# Shaping a minibinder for elongation factor P

The target is elongation factor P from Alphaproteobacteria, a protein that helps ribosomes translate runs of proline. The site is a patch of beta strands and an adjoining loop, offering aromatic, aliphatic and polar side chains to a helical minibinder of 85 residues. All structures and binding outcomes here are computed predictions, with nothing measured experimentally.

Target sequence: MRIKGNEAGPGMVIEHLGSIWRVVRKQAVRTGKGGAYAQLELRNLENGSKLNERFRAAENLERLYIEGRSYQYLFGNGSTVTLMDTTTYDQSEFPAAMVGDALPFLQDGMDVTVEYAGDKPVAIRLPDTAVAVVMETEAVVKGQTASSSFKPAVLDNGVRTMVPPHVETGTRVVVNTLDGAYVERAKS

Starting binder sequence: SERRIRKMREQLRDLQRAARYQGRQVEAARRGEGGYTPAELEAILKVLLRHAEKAENDSPEMRALRRLLRRLLREARELVRAARQ

Predicted complex (target, then binder):
Amino acid sequence: MRIKGNEAGPGMVIEHLGSIWRVVRKQAVRTGKGGAYAQLELRNLENGSKLNERFRAAENLERLYIEGRSYQYLFGNGSTVTLMDTTTYDQSEFPAAMVGDALPFLQDGMDVTVEYAGDKPVAIRLPDTAVAVVMETEAVVKGQTASSSFKPAVLDNGVRTMVPPHVETGTRVVVNTLDGAYVERAKS
Amino acid sequence: SERRIRKMREQLRDLQRAARYQGRQVEAARRGEGGYTPAELEAILKVLLRHAEKAENDSPEMRALRRLLRRLLREARELVRAARQ
Repeated sequence: MRIKGNEAGPGMVIEHLGSIWRVVRKQAVRTGKGGAYAQLELRNLENGSKLNERFRAAENLERLYIEGRSYQYLFGNGSTVTLMDTTTYDQSEFPAAMVGDALPFLQDGMDVTVEYAGDKPVAIRLPDTAVAVVMETEAVVKGQTASSSFKPAVLDNGVRTMVPPHVETGTRVVVNTLDGAYVERAKS
Repeated sequence: SERRIRKMREQLRDLQRAARYQGRQVEAARRGEGGYTPAELEAILKVLLRHAEKAENDSPEMRALRRLLRRLLREARELVRAARQ
């Protein structure tokens, strides 16, 4: 789909220079002699590189819509993940890099979304939260309560995070899958 | 509605196709062949069975499919156990 340079904004995905880019940030539109332009910070969805690019306001850009397709995680091997399409039940392999920092949070049968720009998969998104088990953290000390700061912990998937002072080794916790941030203790 | 019935039939067809394919993969794995390890087959079959069990379809064909998937999952688990010995 064609859009003008001044219509591009954060969150949009465009095809540019033979690659697929997400607009991360739009800088102020400049006007004056030479015409108006938009300056965009772009993130390459294929290799993660950043690019600052200037477009004339009326320049045609190729916008790609992002479509999420529903999959379930089956297994992985460090370089690839295998997912099942929840409509067709066909298995497909994807680069593990498409999961990114969330990779340690994949769990057997977990619902995931594969984001497509056109027909090209560009990202794999996990649910916002997942349950993990605290494997290492400081022991709970009597009298260390409401005024204590969060403390370091290591989860059963190897992710380092910060937990409240009353969380002990063996506790099941709900964490954010993007960065491992503690949300709450898991129920049972 | 006719649209709902069509969706139910499509899901059954797709699950049957997937189950037949995985049945061949279990057979191949029993011979030490195929593209999936026993653990991978177990993972695939667990997910397929969950979809078949959640399906709002009470036809004899769906019930037979659930029985088939449960049998295939049992066989995959036996292969996993055998591979660990």

Every substitution is in the binder. Each mutant is compared with the parent sequence, the best design so far, and replaces it only if predicted binding improves.

## 1. Ile44Met

Ile44, on the binder's second helix, rests against target Phe75 and Gln91. Does Ile44Met weaken the predicted interaction?

Yes, severely, and no reliable binding arrangement emerges. Methionine is also hydrophobic, so the compact, branched shape of isoleucine probably matters.

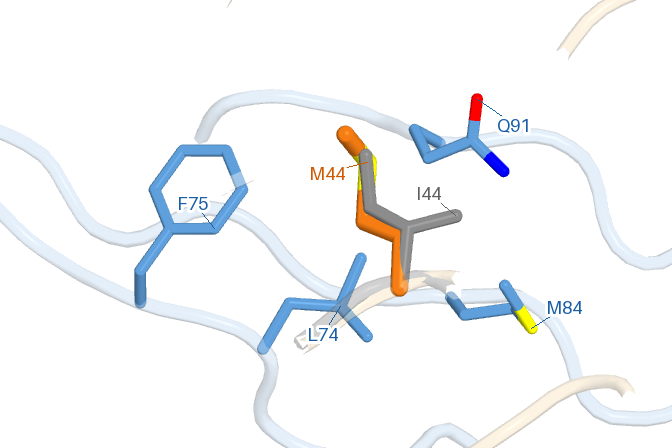
Ile44Met overlaid on the parent's pose, with the old side chain gray, the new one orange, and target Leu74, Phe75, Met84 and Gln91 blue. In every panel, a dashed line is a polar contact in that particular model; the discussion ignores those that don't recur across predictions.

## 2. Ala18Leu

Ala18, on the binder's first helix, grazes target Tyr89. Does Ala18Leu outperform the parent sequence in predicted binding?

No, it underperforms. Leucine does lie against Tyr89, and binder Lys46 gains a salt bridge to target Asp108. However, binder Arg17 loses its hydrogen bond to the target's Thr88 backbone and its salt bridge to Asp90, while binder Gln22 loses its hydrogen bond to target Gln91. The added bulk may displace the helix from these partners.

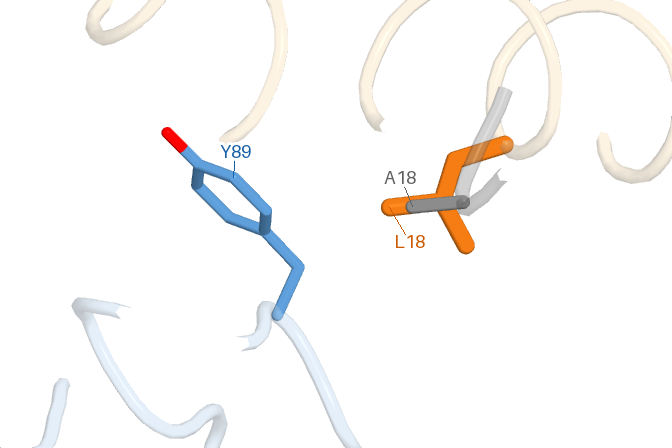
Ala18Leu beside target Tyr89.

## 3. Lys46Arg and Leu48Lys

On the binder's second helix, Lys46 has no lasting target contact, while Leu48 nestles against target Met84 and Tyr89. Is Lys46Arg with Leu48Lys predicted to strengthen or weaken binding?

It is predicted to weaken it greatly, leaving the binder's placement uncertain. A charge in a hydrophobic contact is the likelier cause, though the two effects cannot be separated.

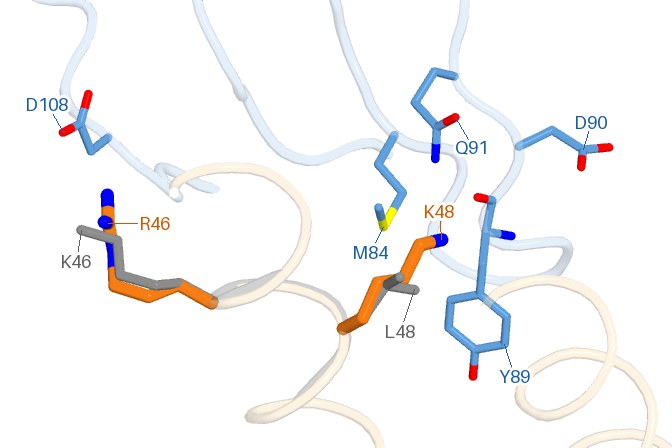
Leu48Lys and Lys46Arg overlaid on the parent's pose, near target Met84, Tyr89 and Asp108.

## 4. Tyr36Phe

Tyr36, in a binder loop, touches target Phe75 and hydrogen-bonds to target Gln91. Will Tyr36Phe let the binder engage more strongly?

No, it is predicted to engage far less strongly, with no dependable complex. Only the hydroxyl is removed, suggesting that its polarity or hydrogen bonding helps seat the loop.

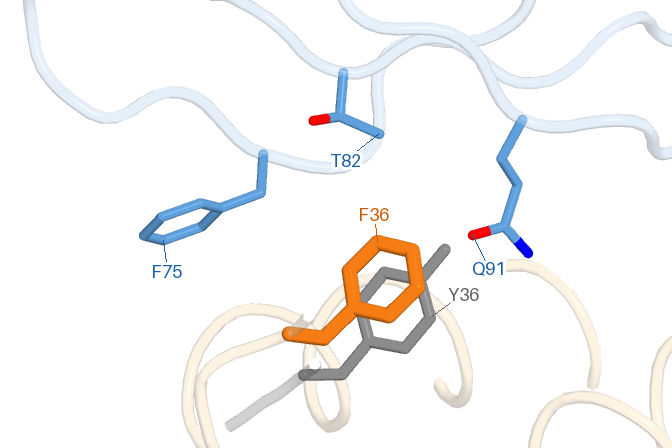
Tyr36Phe with target Phe75, Thr82 and Gln91.

## 5. Leu48Gln

Binder Leu48 contacts target Met84 and Tyr89. Does Leu48Gln weaken the modelled interaction?

Yes, sharply, and the binder finds no convincing position. Glutamine is similar in size, so its polar amide is probably a poor partner for these largely nonpolar side chains.

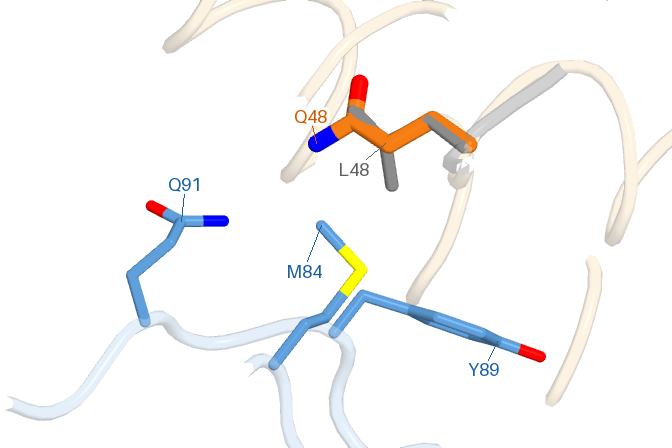
Leu48Gln overlaid on the parent's pose, near target Met84, Tyr89 and Gln91.

## 6. Glu40Val

Glu40, on the binder's second helix, leans on target Phe75. Is Glu40Val expected to outperform the parent sequence at binding?

No, it falls far short, without a well-defined complex. Glutamate may lay its methylene groups against the ring while keeping its charge in water. Valine has less reach and suits helices less well.

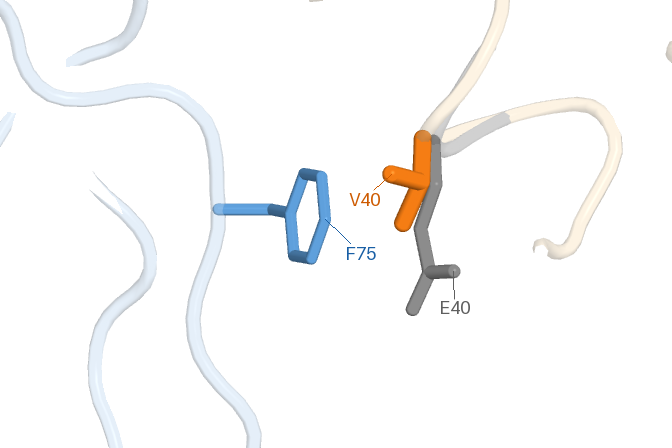
Glu40Val overlaid on the parent's pose, beside target Phe75.

## 7. Leu15His

Leu15, on the binder's first helix, presses against target Tyr89. Is Leu15His predicted to strengthen or weaken binding?

It is predicted to weaken it greatly, and the docking becomes uncertain. The flat, polar histidine ring probably fits against the tyrosine less well than leucine does.

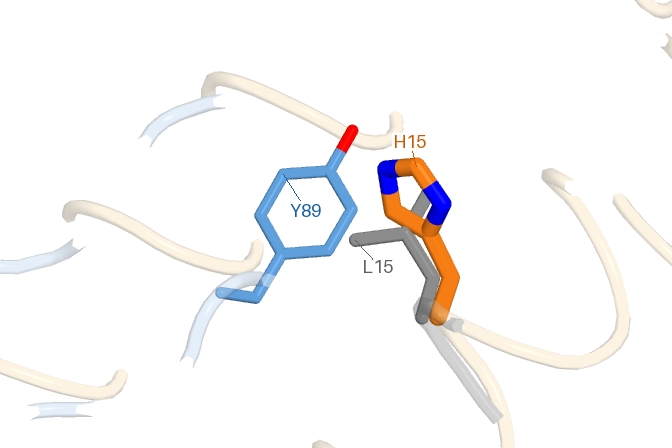
Leu15His overlaid on the parent's pose, beside target Tyr89.

## 8. Arg30Gln and Val47Leu

Arg30, on the binder's first helix, makes no persistent target contact. Val47, on its second, meets target Gln72, Leu74 and Met84. Will Arg30Gln with Val47Leu let the binder engage more strongly?

Yes, it is predicted to engage more strongly, and both substitutions enter the parent sequence. Gln30 also lacks a regular partner, Leu47 keeps valine's partners, and binder His51 loses contact with target Thr86. Leucine may fill the space better, though this mutant alone cannot assign the credit.

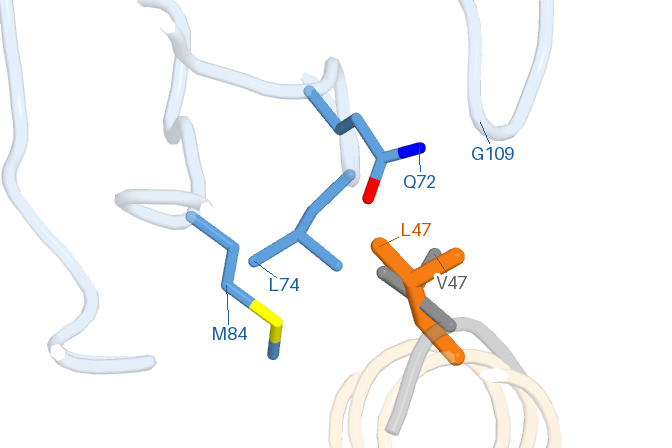
Val47Leu with target Gln72, Leu74, Met84 and Gly109.

## 9. Leu48Ala

In the new parent sequence, Leu48 still sits against target Met84 and Tyr89. Does Leu48Ala weaken the computed interaction?

Yes, drastically, leaving no trustworthy arrangement. Alanine is nonpolar and favors helices, so the loss suggests that this position also needs bulk.

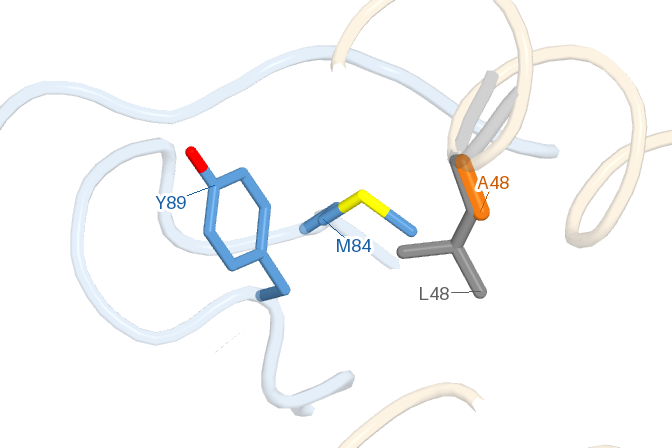
Leu48Ala overlaid on the parent's pose, near target Met84 and Tyr89.

## 10. Leu47Val

Binder Leu47 touches target Gln72, Leu74 and Met84. Does Leu47Val, which restores valine while keeping Gln30, outperform the parent sequence in predicted binding?

No, it underperforms by a wide margin. Valine reaches the same residues, but binder Ile44 loses contact with target Leu74. This reversal points to Leu47 as the source of the earlier gain, perhaps through snugger packing, and leucine stays.

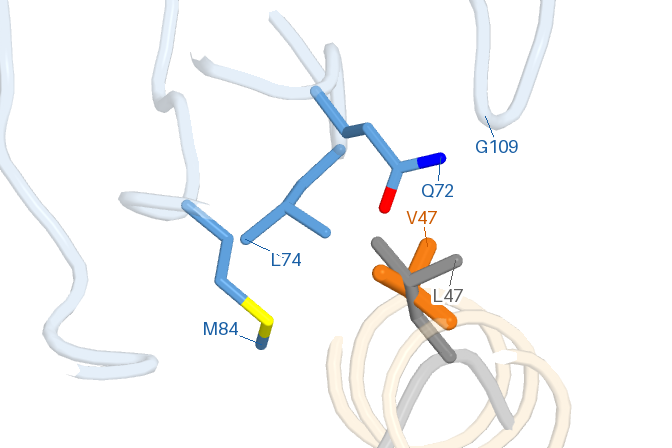
Leu47Val with target Gln72, Leu74, Met84 and Gly109.

## 11. Ala18Tyr and Ala43Gly

Binder Ala18 brushes target Tyr89, and Ala43, on the binder's second helix, skims target Leu74 and Phe75. Is Ala18Tyr with Ala43Gly predicted to strengthen or weaken binding?

It is predicted to weaken it severely, with no clear docking position. Tyrosine may crowd the interface, glycine may loosen the helix, or both.

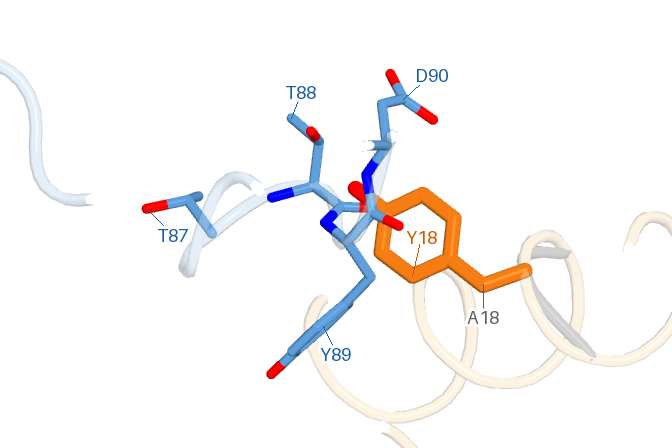
Ala18Tyr overlaid on the parent's pose, near target Thr87, Thr88, Tyr89 and Asp90.

## 12. Glu40Thr and Ile44His

Binder Glu40 contacts target Phe75, while binder Ile44 meets target Leu74, Phe75 and Gln91. Will Glu40Thr with Ile44His let the binder engage more strongly?

No, modelled binding is far weaker, and the new contacts cannot be reliably placed. Either substitution could disturb the packing around target Phe75.

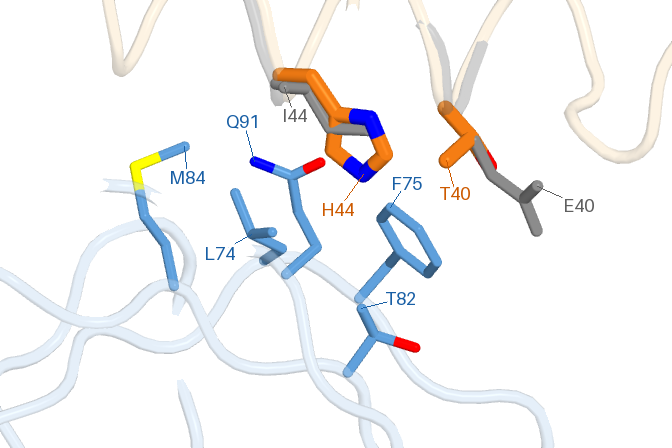
Ile44His and Glu40Thr overlaid on the parent's pose, near target Leu74, Phe75 and Gln91.

## 13. Ala18Thr and Glu40Leu

Binder Ala18 only just reaches target Tyr89, and binder Glu40 lies along target Phe75. Does Ala18Thr with Glu40Leu weaken the predicted interaction?

Yes, greatly, and no credible complex results. Branched threonine may fit poorly where alanine sits, or leucine may lack something that glutamate's charge supplies. Neither can be singled out.

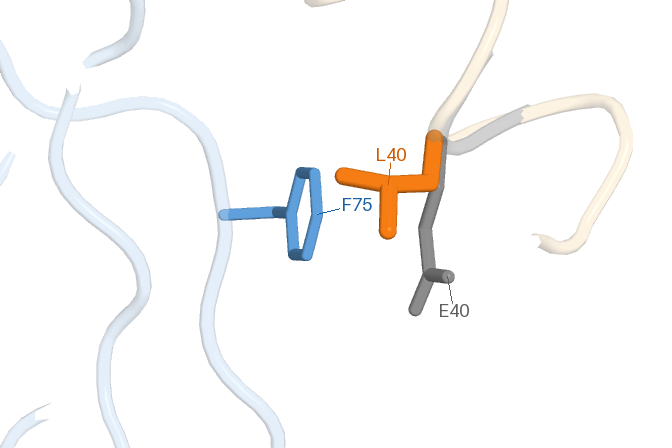
Glu40Leu overlaid on the parent's pose, beside target Phe75.

## 14. Leu47Glu

Binder Leu47 lies among target Gln72, Leu74 and Met84. Is Leu47Glu expected to outperform the parent sequence at binding?

No, it does far worse, and its position on the target is unresolved. Burying a carboxylate against leucine and methionine is probably too costly.

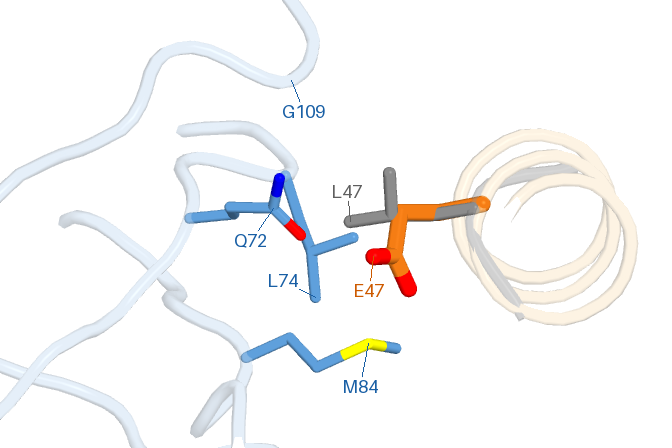
Leu47Glu overlaid on the parent's pose, near target Gln72, Leu74, Met84 and Gly109.

## 15. Glu40Asp and Leu48His

Binder Glu40 touches target Phe75, and binder Leu48 touches target Met84 and Tyr89. Is Glu40Asp with Leu48His predicted to strengthen or weaken binding?

It is predicted to weaken it sharply, with no settled arrangement. Losing Leu48 could suffice, judging by its single substitutions, but aspartate's shorter reach may contribute.

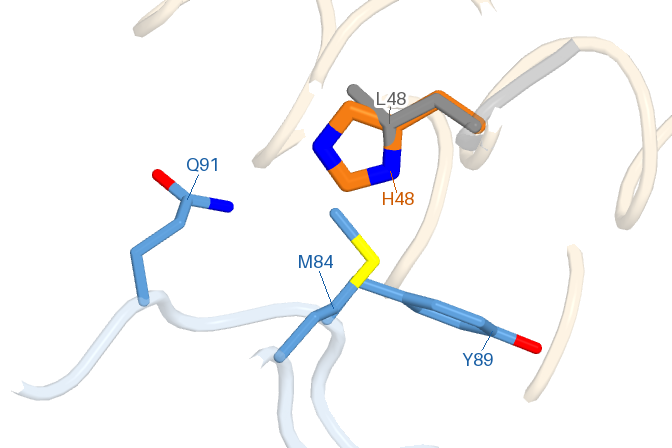
Leu48His overlaid on the parent's pose, near target Met84, Tyr89 and Gln91.

## 16. Arg50Ala

Arg50, on the binder's second helix, hydrogen-bonds to the backbone of target Gly109 in the starting design, but now only grazes that residue and target Gln72. Will Arg50Ala let the binder engage more strongly?

Yes, it is predicted to engage more strongly, and the substitution is kept. Alanine makes no lasting target contact, so its contacts do not explain the gain. Removing a long, flexible side chain that contributes little may help its neighbors settle.

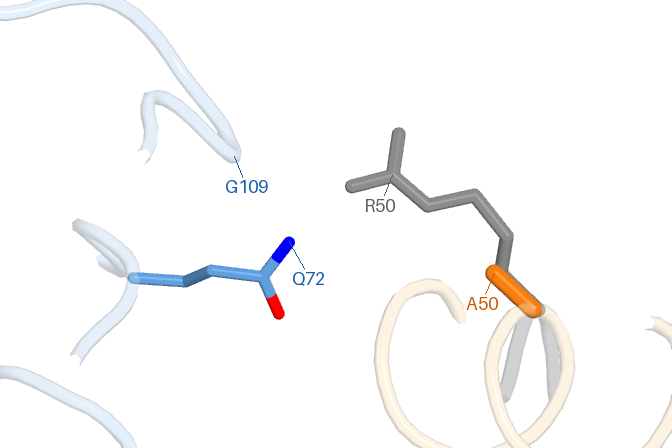
Arg50Ala with target Gln72 and Gly109.

## What the predictions favor

The best design carries Arg30Gln, Val47Leu and Arg50Ala. Its predicted binding is far better than that of the starting design, and its interface is modelled with confidence.

Final binder sequence: SERRIRKMREQLRDLQRAARYQGRQVEAAQRGEGGYTPAELEAILKLLLAHAEKAENDSPEMRALRRLLRRLLREARELVRAARQ

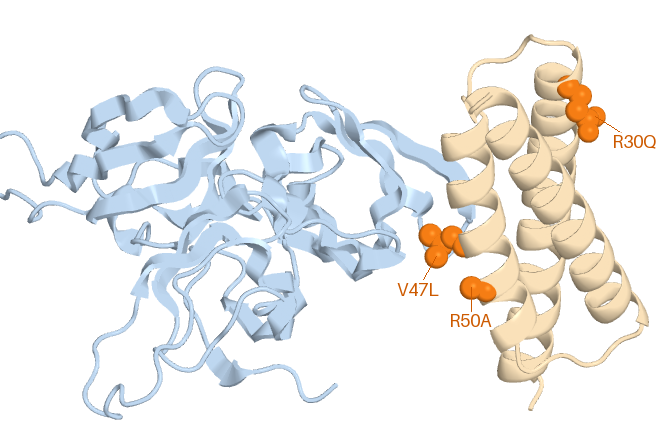
The final complex, with the target pale blue, the binder pale orange, and side chains that differ from the start as orange spheres.

The predictions favor an aliphatic center on the binder: Ile44 against target Leu74 and Phe75, Leu47 against target Leu74 and Met84, and Leu48 and Leu15 against target Tyr89. Shape appears to matter, since isoleucine beats methionine at position 44 and leucine beats valine at 47. Beside target Phe75, they favor keeping binder Glu40 and Tyr36, although the tyrosine's hydrogen bond is absent from the final model.

Polar contacts surround this center. Binder Gln11, Gln22 and His51 hydrogen-bond to target Tyr89, Gln91 and Gln72 respectively, and binder Arg17 pairs with target Asp90 and the Thr88 backbone. These binder positions are never substituted, so their importance is inferred from contacts alone.

Small alanine is preferred at binder positions 18 and 50. The predictions argue against adding bulk at 18, shrinking 47 or 48, and placing polar or charged side chains in the hydrophobic center.